# Side-chain changes in a nanobody against a cyanobacterial nucleotidyl transferase domain

The target was a polymerase nucleotidyl transferase domain-containing protein from Cyanophyceae.

Target sequence: MRKLDALKLVKSHQEELQKLGVKSLNLFGSVARDQANSQSDVDILVELDESIGFFDFFRIKHYLEDLFQCPVDLGTVDALKEHLRQPILEEAIHVF

Starting nanobody (VHH), numbered sequentially rather than by an antibody scheme: EVQLVESGGGLVQAGGSLRLSCVASGITEDLEAMAWYRQPPGNERDWVATIIGDDPTYADSVKGRFTVSRDNAKNTLYLQMNSLEPEDTATYYCWDLEDSIWGQGTLVTVSS

Predicted complex (target, then binder):
Amino acid sequence: MRKLDALKLVKSHQEELQKLGVKSLNLFGSVARDQANSQSDVDILVELDESIGFFDFFRIKHYLEDLFQCPVDLGTVDALKEHLRQPILEEAIHVF
Amino acid sequence: EVQLVESGGGLVQAGGSLRLSCVASGITEDLEAMAWYRQPPGNERDWVATIIGDDPTYADSVKGRFTVSRDNAKNTLYLQMNSLEPEDTATYYCWDLEDSIWGQGTLVTVSS
């Protein structure tokens, strides 16, 4: 998936993602570097409402996978290990 | 080669306003996806706003006070900053998300 296409797709569905409990969304990895191919996963970091439970996380993941028509590697900013935080956040594209 | 130059920073009293500009040169495509970030002294770079097409989004800390706009005829991205607070003191950077190019930054200092 092209970087700009991913950005536009997420942005056009921002309201629905926010209704699902997504407070913010970042793209990172090969899509963010514009190096993705047809076999690439989309790497996404989100911040979630505090009320979001375990099942809601997988619902968001499935929504994003349906939106992108490919696998999504979904994580949360809070779950990032300290040593990975700086490198990932430096390349991440904050969509909303 | 794409280059971004930020300007409009300076010293302003709390409650004041500033308008930052980011002029792009060497553009191969339009400025479809752009962002503003800021780096407070001695701290990490923080997200301020992203604009894709004509649809801006803002960090909660600046929502309602900052406005992003652009003029594609001038290849310029703007950040209108109102009701400035000392916590807004930072070097402000624009970022071309499509080309992954950063500007050199413009310093904003908000005094109390």
């Amino acid at each position: 998936m092209r970087k700009l296409d991913a950005l536009k797709l997420v942005k056009s569905h921002q309201e629905e993602l926010q209704k699902l409990g997504v407070k913010s969304l970042n793209l990172f990895g090969s899509v963010a570097r514009d190096q993705a191919n047809s076999q690439s996963d989309v790497d996404i970091l989100v911040e979630l409402d505090e009320s979001i439970g375990f099942f809601d996380f997988f619902r968001i993941k499935h929504y994003l996978e349906d939106l992108f028509q490919c696998p999504v590697d979904l994580g949360t900013v809070d779950a990032l290990k300290e040593h990975l935080r700086q490198p990932i956040l430096e390349e991440a594209i904050h969509v909303f | 080669e794409v280059q971004l130059v930020e300007s409009g920073g300076g010293l302003v009293q709390a409650g004041g306003s500033l308008r930052l500009s980011c002029v792009a040169s060497g553009i191969t495509e339009d400025l479809e996806a752009m962002a503003w970030y800021r780096q407070p002294p001695g701290n990490e770079r923080d997200w301020v706003a992203t604009i894709i097409g004509d649809d801006p989004t803002y960090a909660d800390s600046v929502k309602g006070r900052f406005t992003v706009s652009r003029d594609n005829a001038k290849n310029t991205l703007y950040l209108q900053m109102n009701s400035l607070e000392p916590e807004d003191t930072a070097t402000y950077y624009c970022w071309d998300l499509e080309d992954s190019i950063w500007g050199q930054g413009t310093l904003v200092t908000v005094s109390s």

All structures and binding changes were computed rather than measured, and reflect a prediction model's assessment of each variant's interface.

## CDR contacts with the target's helical and strand residues

Against the starting design, the first incumbent (the best design so far), E32W, D55Q and T57I together were predicted to leave a far poorer binder. Originally, E32 in CDR1 formed a salt bridge with target K8, D55 in CDR2 formed one with target K11, and T57, also in CDR2, rested against target F96. The mutant gave up both acidic groups and could not be placed reliably on the target, so no single change could be blamed.

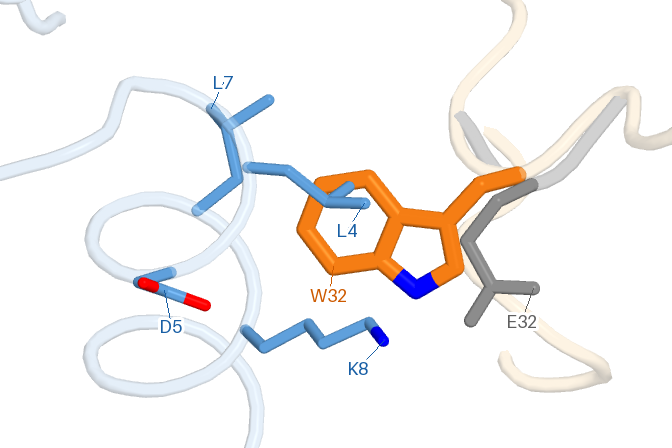
E32W laid onto the earlier design's pose near target L4, D5, L7 and K8, with the old side chain gray, the new one orange and target residues blue. These views use one predicted model apiece and draw its polar contacts as dashes; the text follows the consensus of the predictions, so the two can differ.

With L97F in CDR3, interaction with the target was predicted to be strongly disfavoured. L97 had packed against target I93 while its backbone hydrogen-bonded to target K3. No dependable complex emerged with phenylalanine, whose rigid ring may have been too bulky for the site.

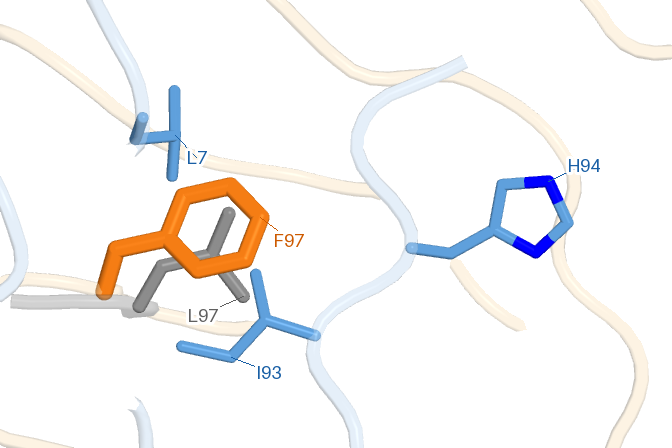
L97F with target L7, I93 and H94.

The D55Y mutant was compared with the incumbent, and its predicted binding was worse. Tyrosine still lay against target K11 but could not reproduce the aspartate's salt bridge. This suggested that packing alone did not replace a negative charge beside this lysine.

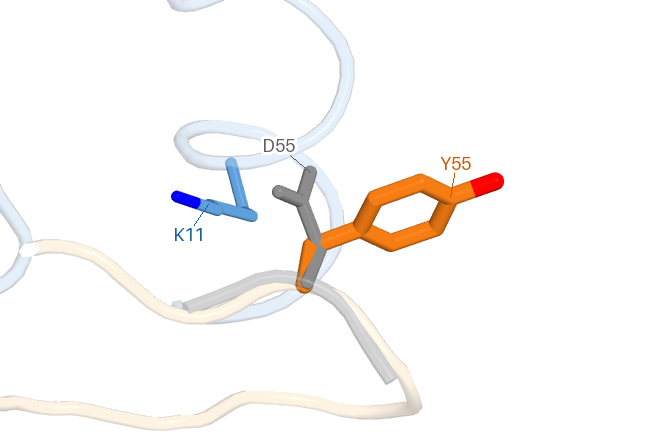
D55Y with target K11.

E32I was predicted to leave binding essentially unchanged. Isoleucine kept the glutamate's packing against target L4 and K8 and lost the salt bridge to K8. Either that bridge contributed little, or a more hydrophobic contact made up for it.

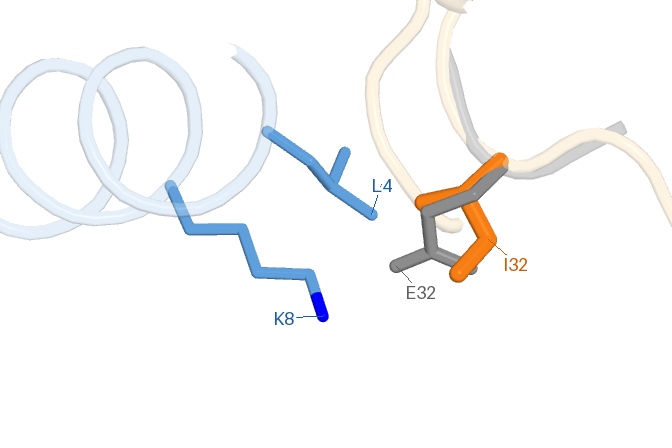
E32I with target L4 and K8.

Under T57I alone, the modelled interaction was disfavoured. Threonine had packed against target F96, whereas isoleucine also reached target K11 and Q14. The broader contact brought no benefit, possibly because it put a larger, nonpolar group beside polar side chains.

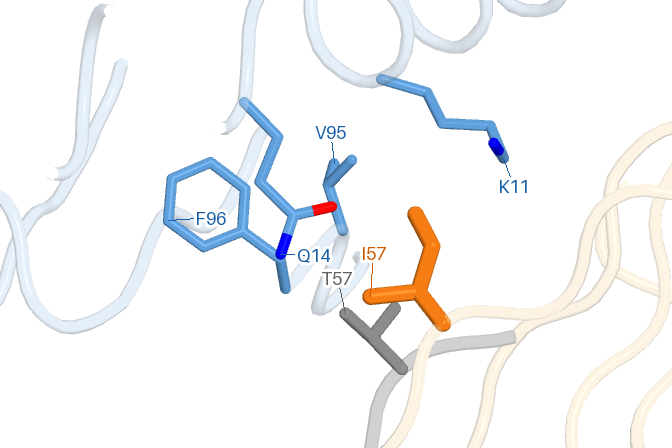
T57I with target K11, Q14, V95 and F96.

The mutant combining E32I, T57Q and L97Y was judged far worse in predicted binding. The changes affected residues facing target L4 and K8, F96, and K3 and I93, respectively, and no credible binding arrangement was found. E32I had been tolerated alone, and a ring at binder position 97 had already fared badly. Tyrosine was therefore a suspect, but its effect was not separated from that of T57Q.

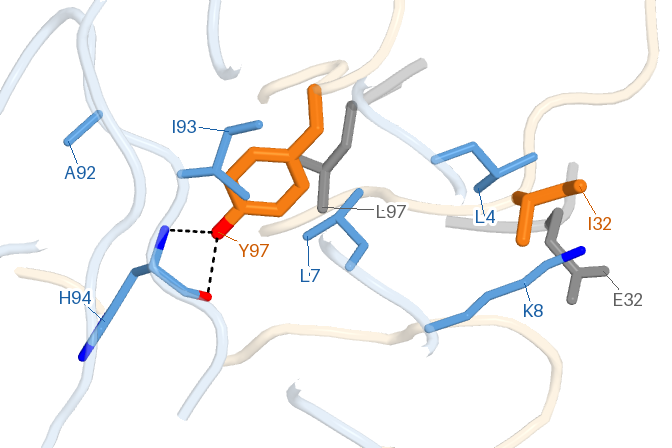
L97Y and E32I with target L4, L7, K8, A92, I93 and H94.

Against the incumbent, still the starting design, I52V in CDR2 was predicted to give an equivalent binder. The shorter valine remained against target K11 but no longer reached target L7. Isoleucine's extra carbon appeared dispensable.

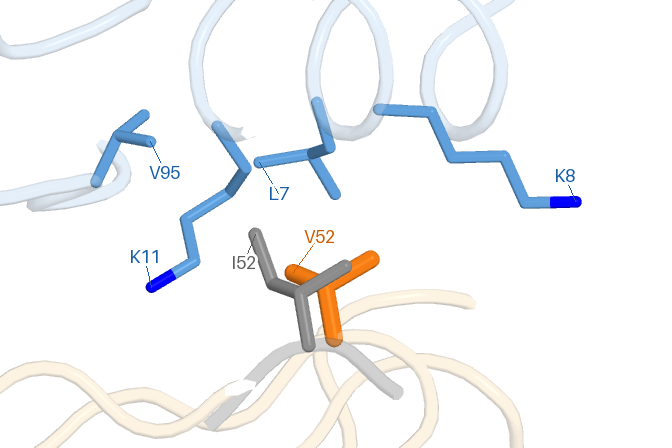
I52V with target L7, K8, K11 and V95.

## CDR2 and CDR3 around target K8, I93 and K3

With G53E in CDR2, interaction was predicted to be favoured, and this mutant became the incumbent. Glycine had made no consistent contact, whereas glutamate packed against target K8 and formed a salt bridge with it. Binder I52 also came to rest against K8, while binder E32 stopped packing on it. The gain could have come from the charge pair or from a loop made less flexible by replacing glycine.

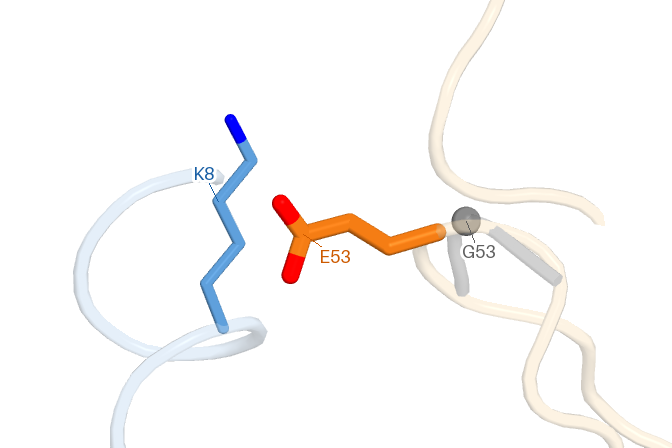
G53E with target K8.

L97I was assessed on the G53E background, and its predicted binding was better, so it too was carried forward. Isoleucine preserved the backbone hydrogen bond to target K3 and the packing against target I93, and binder W95 now also met I93. Branching closer to the backbone may have let these hydrophobic side chains fit together more closely.

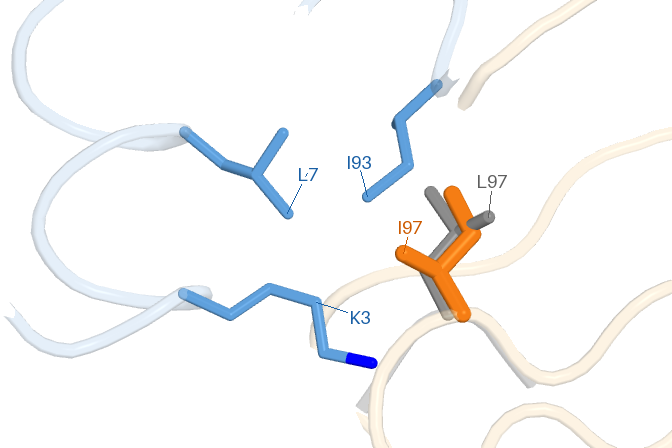
L97I with target K3, L7 and I93.

Together, T50I in CDR2 and E98D and S100T in CDR3 were predicted to leave a far poorer binder. T50 had hydrogen-bonded to the backbone of target H94, but isoleucine, lacking a hydroxyl, only grazed H94 and V95. The shorter D98 kept its backbone bond to target K3 but lost the packing on target L4, and binder residue 100 remained marginal to K3.

Nearby, binder T57 exchanged a hydrogen bond to the target V95 backbone for one to K11, and binder D55 traded packing on K11 for a backbone hydrogen bond. Loosening from the target strand was a plausible cause, although no change was isolated.

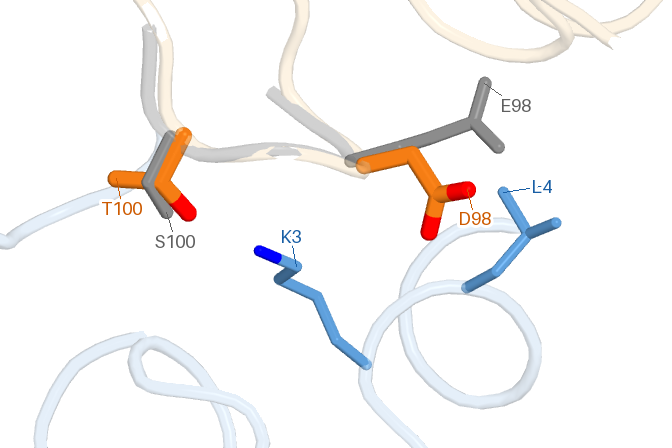
E98D and S100T with target K3 and L4.

Under S100D, the computed interaction was essentially unaffected, and the incumbent stayed. Serine had hydrogen-bonded to target K3 in the starting design but by now only brushed it. Aspartate made no lasting contact, so an acid near this lysine did not guarantee a salt bridge.

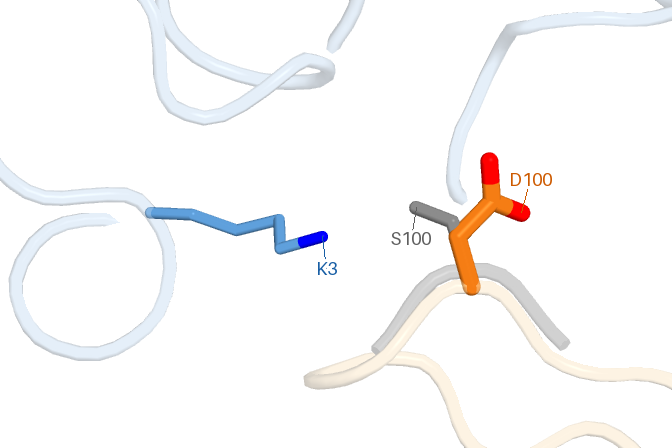
S100D with target K3.

The E53A mutant was judged about equal to the incumbent in predicted binding and was not adopted. Alanine lost both the packing and the salt bridge with target K8. The charge pair was thus an unlikely sole explanation for the gain from G53E, and a non-glycine residue may have been enough to steady the loop.

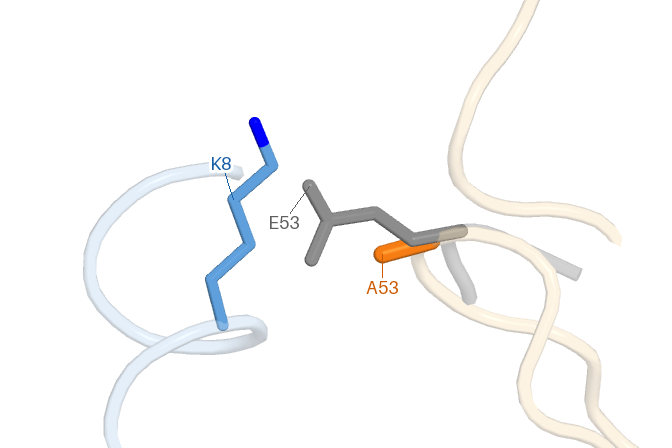
E53A with target K8.

## The strand edge and the surface around target L7

Against the incumbent carrying G53E and L97I, T57I was predicted to leave a much poorer binder. Here threonine packed against target K11 and F96 and hydrogen-bonded to the backbone of target V95. Isoleucine kept the packing but could not make the bond, which may explain why the penalty exceeded that in the starting design.

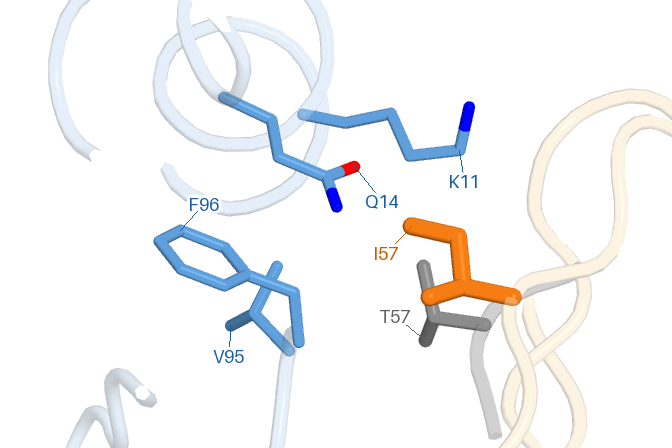
T57I with target K11, Q14, V95 and F96.

With A33S in CDR1, interaction was predicted to be strongly disfavoured. Alanine and serine both made only glancing contact with target L4 and L7, so the contacts did not explain the result. A hydroxyl may have been poorly accommodated beside the two leucines.

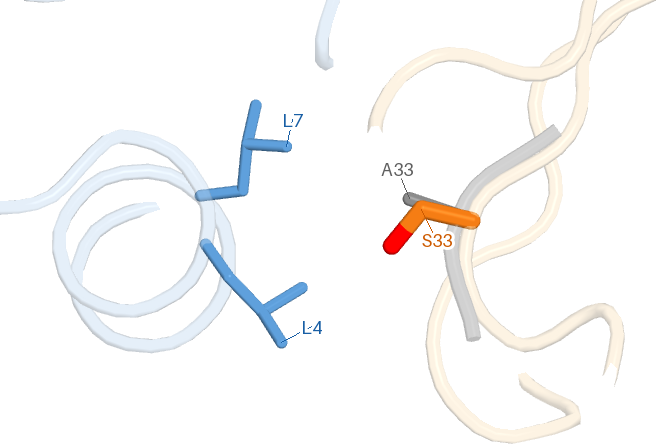
A33S with target L4 and L7.

The I97M mutant was judged worse than the incumbent in modelled binding. Methionine kept the backbone bond to target K3 but packed against target L7 instead of I93. Binder T57 switched its hydrogen bond from the target V95 backbone to Q14, and the backbone of binder D55 gained one to target K11. The longer, unbranched side chain apparently suited the I93 site less well.

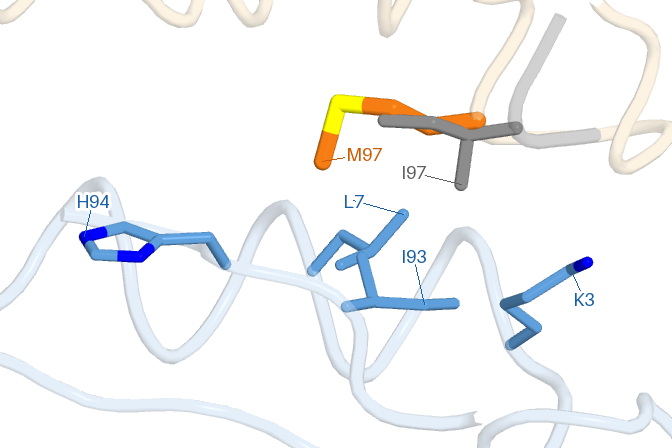
I97M with target K3, L7, I93 and H94.

## CDR2 near target K11 and CDR3 near target L4

T50D, E53A and D55G together were predicted to give a far poorer binder. They replaced the hydroxyl that bonded to the target H94 backbone and the acids paired with target K8 and K11, and the mutant had no trustworthy bound pose. Since E53A alone had been neutral, suspicion fell on the other two changes or on the combination.

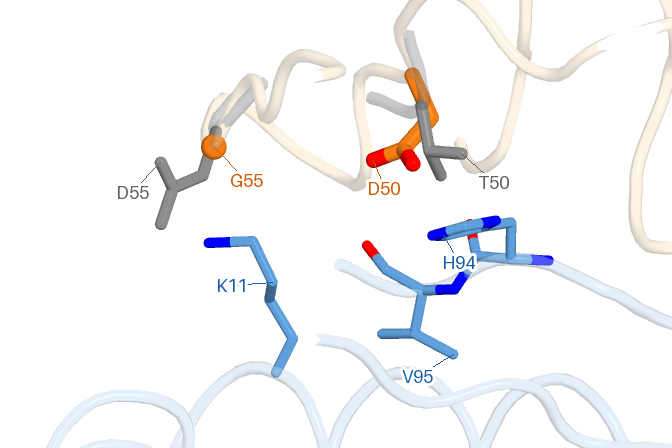
T50D and D55G laid onto the earlier design's pose near target K11, H94 and V95.

Under I52V, T57S and S100D together, interaction was predicted to be favoured, and the mutant became the incumbent. Valine preserved the packing against target L7, K8 and K11. Serine stayed against target F96 and hydrogen-bonded to target K11 and Q14 instead of the V95 backbone, while D100 had no stable partner. The backbone of binder D55 gained a bond to K11, and binder E53 lost its salt bridge to K8.

I52V and S100D had each been neutral alone, but T57S was never tested by itself, so the gain could be assigned only to the combination.

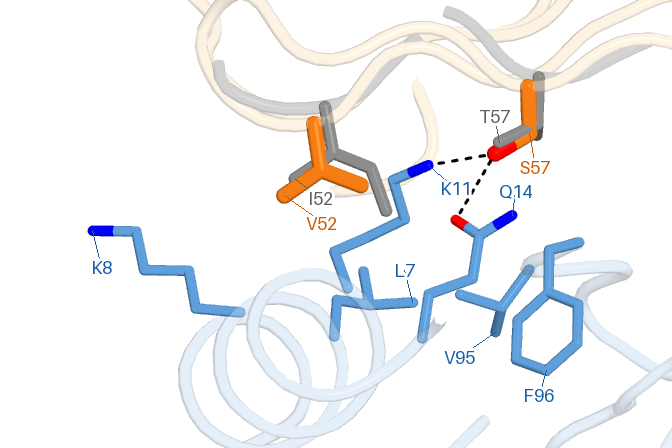
T57S and I52V with target L7, K8, K11, Q14, V95 and F96.

The E98Y mutant was compared with this incumbent, and its predicted binding was worse. Tyrosine retained both the backbone bond to target K3 and the packing against target L4, so the contacts offered no explanation. Losing a negative charge near the target's basic N-terminus may have contributed.

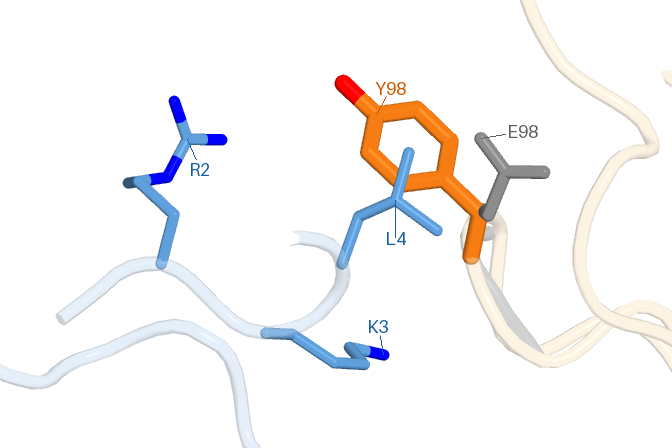
E98Y with target R2, K3 and L4.

## The interface as a whole

The best design carried I52V, G53E, T57S, L97I and S100D. It was predicted to bind far better than the starting nanobody, and its interface was modelled with confidence.

Final sequence: EVQLVESGGGLVQAGGSLRLSCVASGITEDLEAMAWYRQPPGNERDWVATIVEDDPSYADSVKGRFTVSRDNAKNTLYLQMNSLEPEDTATYYCWDIEDDIWGQGTLVTVSS

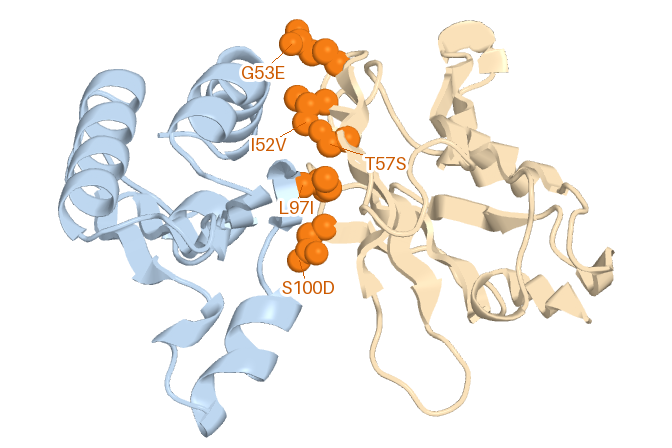
The final complex, with the target pale blue, the binder pale orange and side chains that differ from the start shown as orange spheres.

On the target's strand, the predictions favoured a compact, branched aliphatic residue at binder position 97, with isoleucine best, packing on target I93 alongside binder W95. Binder T50 hydrogen-bonded to the target H94 backbone, and both mutants that replaced it fared badly, though each carried other changes. In the framework, W47 covered target H94 and F96, and E44 reached the helical target residue Q86; neither was varied.

On the helical face, the predictions favoured aspartate at binder position 55 to pair with target K11, and a small hydroxyl-bearing residue at 57 between K11, Q14 and F96. Valine or isoleucine served at 52, alanine was preferred to serine at 33, and glutamate to tyrosine at 98, where the backbone joined that of residue 97 in bonding to target K3. Charge mattered less around target K8: position 32 tolerated isoleucine, and 53 accepted alanine in place of glutamate, which had outperformed glycine. Position 100 took serine or aspartate equally well.

The predictions argued against aromatic rings at binder positions 55, 97 and 98, methionine at 97, isoleucine at 57 and serine at 33. Overall, they favoured closely fitting side chains and polar partners for target K11 and the strand backbone over added bulk.